An isoleucine on a loop of human HMCES stands out in a largely polar site, a hydrophobic spot touched by four residues of the starting nanobody. Every structure and binding outcome here comes from computation, and none from measurement.

Target: CGRTSCHLPRDVLTRACAYQDRRGQQRLPEWRDPDKYCPSYNKSPQSNSPVLLSRLHFEKDADSSERIIAPMRWGLVPSWFKESDPSKLQFNTTNCRSDTVMEKRSFKVPLGKGRRCVVLADGFYEWQRCQGTNQRQPYFIYFPQIKTEKSGSIGAADSPENWEKVWDNWRLLTMAGIFDCWEPPEGGDVLYSYTIITVDSCKGLSDIHHRMPAILDGEEAVSKWLDFGEVSTQEALKLIHPTENITFHAVSSVVNNSRNNTPECLAPV

Starting nanobody, 123 residues: EVQLVESGGRLVRTGGSLRLSCAASGRTFSTYAMGWFRQAPGKEREVVAAISWSGGLTWHADFVKGRFTISRDNAKNTVYLQMNSLKPEDTAVYYCAARSYTLYDSPKEYDYWGQGTQVTVSS

Folding the sequences together gives this model.
Amino acid sequence: CGRTSCHLPRDVLTRACAYQDRRGQQRLPEWRDPDKYCPSYNKSPQSNSPVLLSRLHFEKDADSSERIIAPMRWGLVPSWFKESDPSKLQFNTTNCRSDTVMEKRSFKVPLGKGRRCVVLADGFYEWQRCQGTNQRQPYFIYFPQIKTEKSGSIGAADSPENWEKVWDNWRLLTMAGIFDCWEPPEGGDVLYSYTIITVDSCKGLSDIHHRMPAILDGEEAVSKWLDFGEVSTQEALKLIHPTENITFHAVSSVVNNSRNNTPECLAPV
Amino acid sequence: EVQLVESGGRLVRTGGSLRLSCAASGRTFSTYAMGWFRQAPGKEREVVAAISWSGGLTWHADFVKGRFTISRDNAKNTVYLQMNSLKPEDTAVYYCAARSYTLYDSPKEYDYWGQGTQVTVSS
Repeated sequence: CGRTSCHLPRDVLTRACAYQDRRGQQRLPEWRDPDKYCPSYNKSPQSNSPVLLSRLHFEKDADSSERIIAPMRWGLVPSWFKESDPSKLQFNTTNCRSDTVMEKRSFKVPLGKGRRCVVLADGFYEWQRCQGTNQRQPYFIYFPQIKTEKSGSIGAADSPENWEKVWDNWRLLTMAGIFDCWEPPEGGDVLYSYTIITVDSCKGLSDIHHRMPAILDGEEAVSKWLDFGEVSTQEALKLIHPTENITFHAVSSVVNNSRNNTPECLAPV
Repeated sequence: EVQLVESGGRLVRTGGSLRLSCAASGRTFSTYAMGWFRQAPGKEREVVAAISWSGGLTWHADFVKGRFTISRDNAKNTVYLQMNSLKPEDTAVYYCAARSYTLYDSPKEYDYWGQGTQVTVSS
């Protein structure tokens, strides 16, 4: 997983993240650094995307079931990294394989500190290698969505009415992530960064790509992954598995260039 | 945090019409998507219709499409189900339910539930 869409305006995104705390009270996640949120149909590694994490990471004695939403850099920068420029990291931390997560220092250490997050997206892109050609077919992959009456067309028509019909009720993809906090050696703000945990693809996606992000399907899974105050690393890792509850459609090659940020990136072809 | 009270259920003849109401009290009604569900004796609760927090999006089950219409009035903190062309198989206890902002077609996604109102459709 190396490309996502996360384009909702902040207010729509925040409403899509409404949840209940452990006492059953309805809440919205509280933003940190909202000005760093950069919505786009075409997010790539090193860009910022919003994640959910427990309030307990920021406030002593906070209710660990309460959620913060914050933009973080995609591509985990380990706390022990010594160079001044994160782009000089010599290994790829865009993804973390679930089968080796406890063997890689870059992931094991923050995971042991309870640094679990939920990575938010409209969905993600994958490229299928086609038999008999050198061309690769991109697909947009996302949770199944309820077809409301007067449903709009994904990626079509720029009208506010069509956009609202598609996106106002959109179920966000929720992926399991690990984050870390890096203090630049020359000073400045602490850098929050994340990796997306990956698993073997479910049967439904296996013809597209052999790996998929670890998807947290439903509020119980999301709550347990986030709540490092009540859910141990061992229990949390049981949540990491493929899911068949996923759908997709082919998209045009517009998405191939990561500078293209238009609804056409995810429009069905 | 929100309390829901259904009303309007009664006995009606086949082909008749009935309007159910669900009054909400407690915290902000306008933050909730609302649904109507029904449960006949010996059957599982099933979704009838749902409406988003703003009222801009609606969903109706195929078995009621064209006959039932969900609507809401956020000023009165009320959601409605207009039931036309009633059939004996519509006989059930009808429940309203709420969840935050977005509508869904499964009972397990709804957090707050009313006590129900009985609708009986006679031959």

Numbering is sequential along each chain, with no antibody scheme. That isoleucine, Ile146, meets the binder's Trp59 in CDR2 and Leu103, Tyr104 and Asp105 in CDR3. The binder's Thr58 and His60 hydrogen-bond to target Glu149, while Ser100 bonds to target Gln26. All swaps are in the binder.

The first mutant changes tyrosine 32 to asparagine in CDR1 and leucine 57 to serine in CDR2. Interaction with the target is predicted to be disfavoured. Position 32 grazes target Gln26 either way. Leu57 rests against target Thr148 and Asn169, but serine reaches only Thr148, so lost hydrophobic cover is a plausible cost.

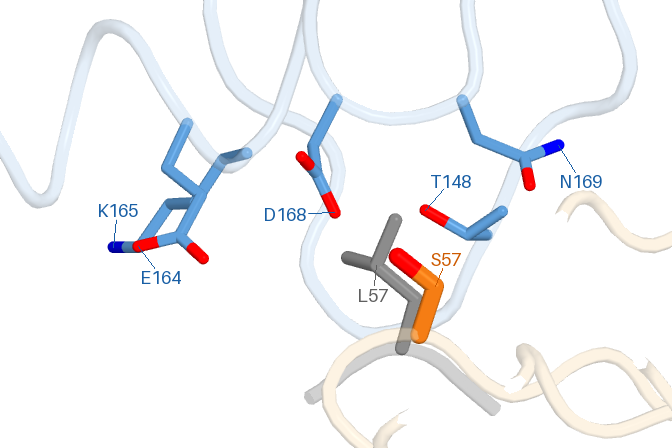
Leucine 57 to serine near target Thr148 and Asn169, with the old side chain gray, the new one orange and target residues blue. These views use one predicted model apiece and draw its polar contacts as dashes; some don't hold up in repeat predictions, and the text doesn't count them.

When serine 30 to aspartate in CDR1 and leucine 57 to isoleucine enter the starting design, predicted binding improves. Position 30 has no lasting contact. Ile57 keeps target Thr148 and trades Asn169 for Lys165 and Asp168. Its branched shape may suit this surface, though the swaps are not separated. Both carry forward.

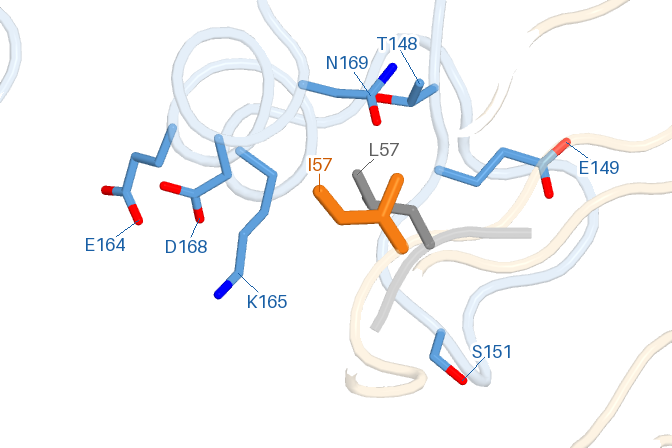
Leucine 57 to isoleucine among target Thr148, Lys165, Asp168 and Asn169.

Next come threonine 31 to histidine, tyrosine 32 to serine, serine 100 to methionine and aspartate 105 to tryptophan. What they produce is far weaker computed binding. Ser100's bond to target Gln26 and Asp105's contact with target Ile146 are both at stake, but the mutant cannot be placed reliably, so the cause stays open.

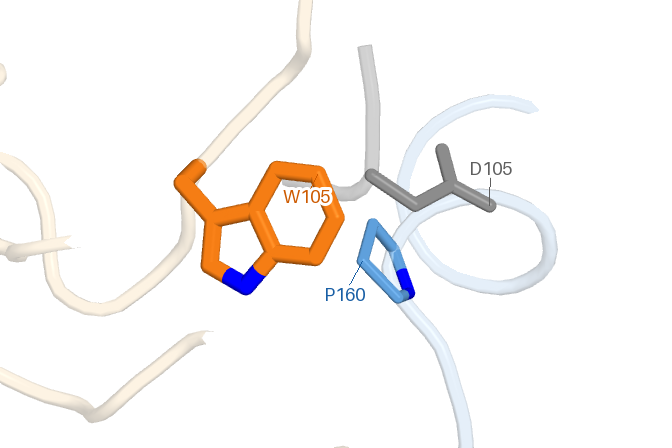
Aspartate 105 to tryptophan with target Pro160, the old binder laid onto the new pose.

With aspartate 30 to serine and aspartate 111 to glutamine in place, the target is predicted to be engaged worse than by the best design so far. Gln111, in CDR3, still touches target Gln20 and adds a hydrogen bond to Gln26. Elsewhere, binder Tyr104 and Asp105 leave target Arg171 and Ile146, which may outweigh that gain.

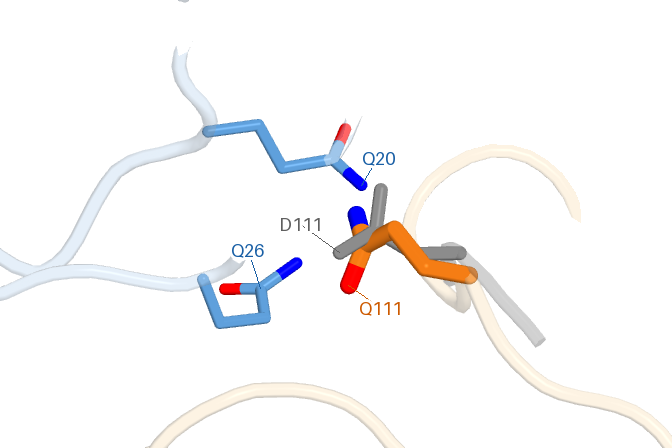
Aspartate 111 to glutamine beside target Gln20 and Gln26.

Upon swapping aspartate 30 to serine and serine 100 to leucine, the complex is expected to form less readily. Leucine lies against target Ala18 and Gln26, but its side chain cannot make serine's hydrogen bond. A nonpolar group may suit this spot poorly, although position 30 could matter even without a contact.

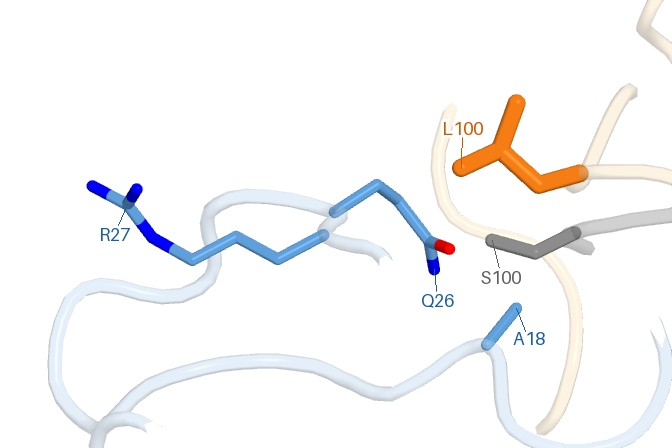
Serine 100 to leucine beside target Ala18, Gln26 and Arg27.

Another mutant combines arginine 27 to phenylalanine, aspartate 30 to serine, threonine 31 to glutamate and threonine 102 to glutamine. Against the best design so far, it is modelled to bind slightly tighter. The three CDR1 positions make no stable contact. In CDR3, Gln102 keeps threonine's contact with target Asn169, adds Ala16 and hydrogen-bonds to the Trp170 backbone. The longer amide is a likely contributor, though not isolated. All four swaps stay.

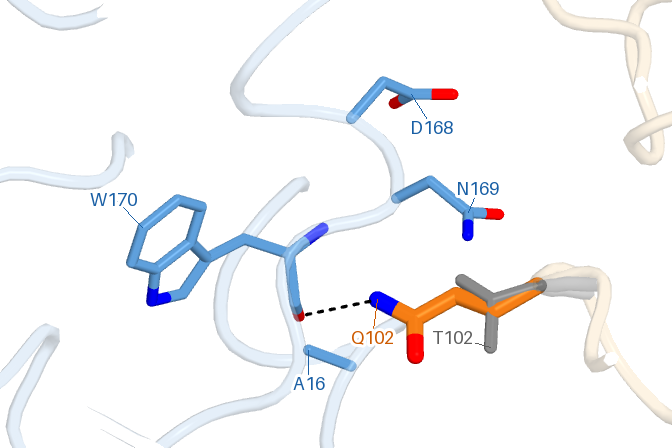
Threonine 102 to glutamine among target Ala16, Asn169 and Trp170.

Under glutamate 31 to threonine and glutamine 102 to arginine, interaction is predicted to be strongly disfavoured. Arg102 retains glutamine's contacts, bonds to the target's Asn169 backbone and meets its Arg171. Bringing two positive charges together may be costly, and binder Ile57 also loses target Lys165 and Asp168.

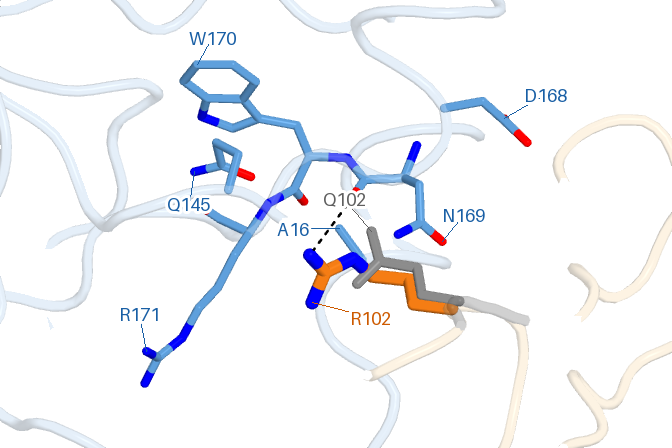
Glutamine 102 to arginine among target Ala16, Asn169, Trp170 and Arg171.

When glutamate 31 to threonine and serine 100 to glutamine enter the best design so far, computed binding is essentially unchanged. Position 31 stays off the target. Gln100 exchanges the hydrogen bond to target Gln26 for contact with Ala18 and Gln26, suggesting that the bond is replaceable. Neither swap is kept.

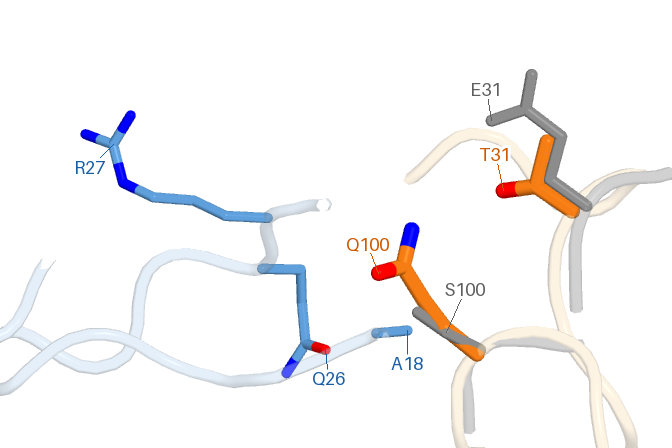
Serine 100 to glutamine and glutamate 31 to threonine, with target Ala18, Gln26 and Arg27.

What tryptophan 53 to asparagine, tyrosine 101 to tryptophan and glutamine 102 to arginine produce is much weaker predicted binding. Beforehand, Trp53 in CDR2 touches target Arg15 and bonds to Asp168, while Tyr101 in CDR3 covers target Arg15, Ala18 and Leu28. No trustworthy arrangement emerges afterwards, so the loss cannot be apportioned.

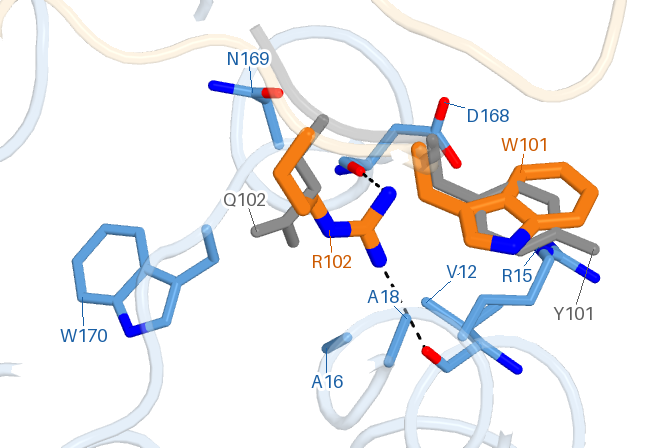
Glutamine 102 to arginine and tyrosine 101 to tryptophan, with target Arg15, Ala18 and Asn169.

With threonine 58 to histidine, serine 100 to tyrosine and glutamine 102 to tyrosine, modelled engagement is worse than for the best design so far. His58 keeps the backbone pairing with target Glu149 and adds bonds to Ser151, but loses threonine's side-chain bond to Glu149. Both tyrosines touch more of the target, while binder Trp53, Gly56 and Trp59 lose hydrogen bonds. The added bulk may shift CDR2.

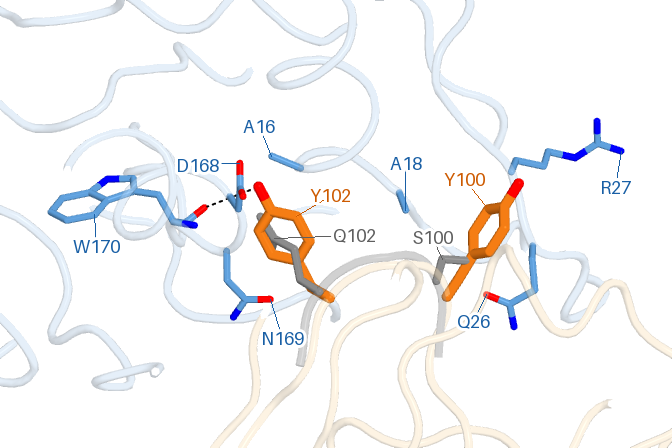
Glutamine 102 to tyrosine and serine 100 to tyrosine, with target Ala18, Gln26, Asn169 and Trp170.

Upon swapping glutamate 31 to threonine, serine 54 to arginine, leucine 103 to phenylalanine and aspartate 111 to asparagine, the complex is predicted to form slightly more readily. Phe103 preserves leucine's contact with target Ile146 and its backbone bond to Asn169, and now leans on Asn169 too. Asn111 hydrogen-bonds to target Gln20 as well as Gln26. Thr31 and Arg54 have no firm partner, so the gain plausibly comes from CDR3. All four carry forward.

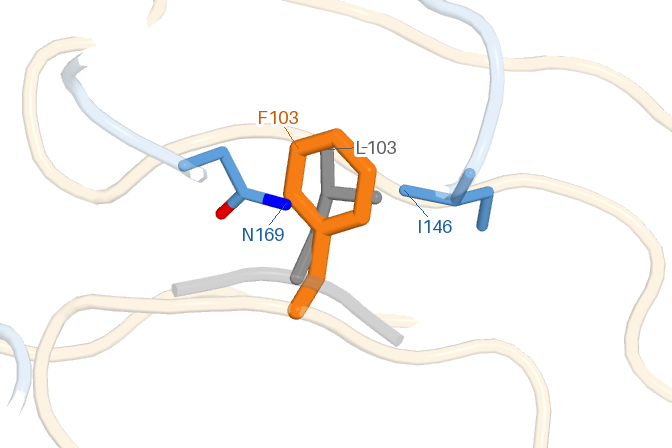
Leucine 103 to phenylalanine beside target Ile146 and Asn169.

Arginine 54 to histidine with serine 100 to proline gives a mutant expected to bind more weakly than the best design so far. His54 gains a bond to target Asp168, and Pro100 touches target Ala18 and Gln26 without serine's bond. Binder Thr58 and His60 lose their backbone bonds to target Glu149, perhaps because proline's rigidity changes how the binder sits.

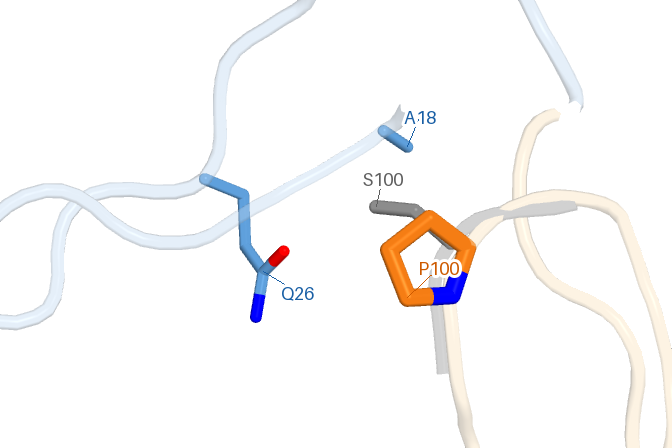
Serine 100 to proline beside target Ala18 and Gln26.

Under glutamine 102 to threonine and phenylalanine 103 to tryptophan, interaction is computed to be heavily disfavoured. The old pair holds target Ala16, Ile146, Asn169 and Trp170, whereas the mutant has no dependable placement. Threonine is tolerated in earlier designs, which casts suspicion on tryptophan's size.

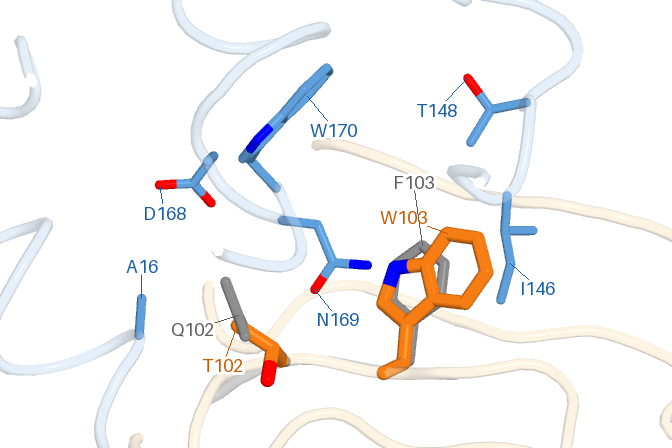
Phenylalanine 103 to tryptophan and glutamine 102 to threonine, with target Ile146, Asn169 and Trp170.

When threonine 28 to aspartate and tryptophan 59 to tyrosine are introduced, predicted binding improves. Position 28, in CDR1, makes no lasting contact. Tyr59 stays on target Ile146 but gives up tryptophan's bond to the Lys147 backbone. Binder Asn111 settles against target Gln20, while Ser100 and His60 each lose a hydrogen bond. These contacts do not readily explain the gain. Both swaps are kept.

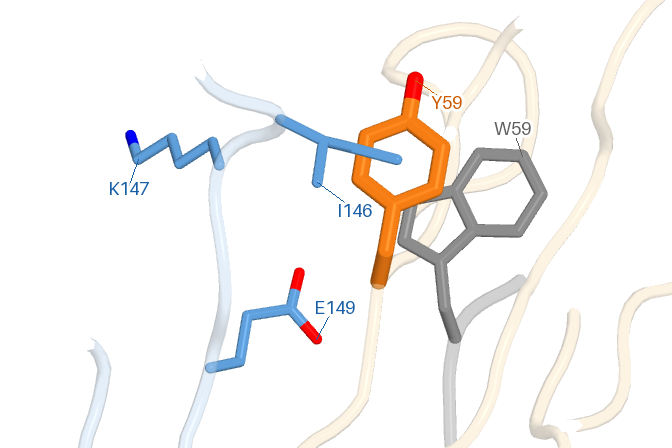
Tryptophan 59 to tyrosine beside target Ile146, Lys147 and Glu149.

What arginine 54 to histidine and phenylalanine 103 to tryptophan produce is far weaker modelled binding. His54 bonds to target Glu164 and Asp168, where arginine only brushes the surface. Trp103 keeps target Ile146 and Asn169 but loses Thr148, and its neighbours Gln102 and Tyr104 lose their holds on target Asp168 and Arg171. An oversized ring may disturb CDR3, though His54 also appears only in mutants that fare worse.

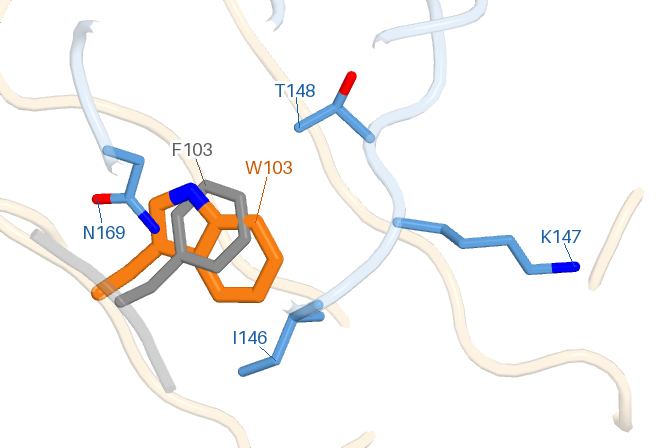
Phenylalanine 103 to tryptophan among target Ile146, Thr148 and Asn169.

The best design overall is the mutant that introduces Asp28 and Tyr59. It also carries Phe27, Arg54, Ile57, Gln102, Phe103 and Asn111, and is predicted to bind far better than the start, with a confidently modelled interface.

Final design: EVQLVESGGRLVRTGGSLRLSCAASGFDFSTYAMGWFRQAPGKEREVVAAISWRGGITYHADFVKGRFTISRDNAKNTVYLQMNSLKPEDTAVYYCAARSYQFYDSPKEYNYWGQGTQVTVSS

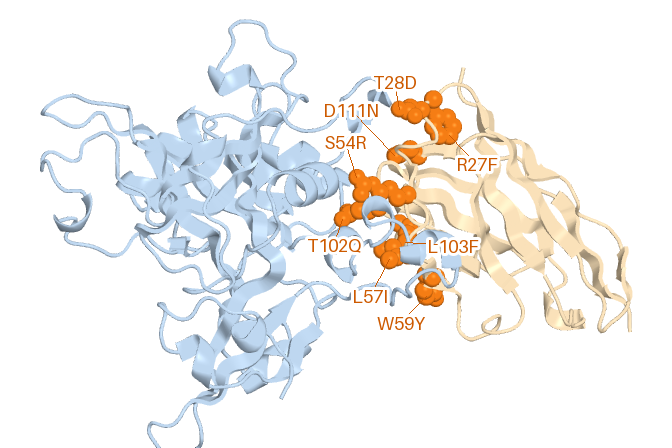
The whole final complex, with the target pale blue, the binder pale orange and side chains that differ from the start as orange spheres.

The predictions favour a binder that covers target Ile146 with moderately sized aromatics, Tyr59 and Phe103, and sets a branched hydrophobic Ile57 against target Thr148. They favour neutral amides nearby: Gln102 for the target backbone at Asp168 and Trp170, and Asn111 for target Gln20. The best design also keeps Thr58, His60 and Lys65 as polar and charged partners for target Glu149, and the rings of Trp53 and Tyr101 on target Arg15. Position 100 accepts polar serine or glutamine. Since the swaps come in groups, each preference is an inference. The choices to avoid are tryptophan at 103, arginine at 102, serine at 57, and proline or large hydrophobic side chains at 100, even where they add contacts.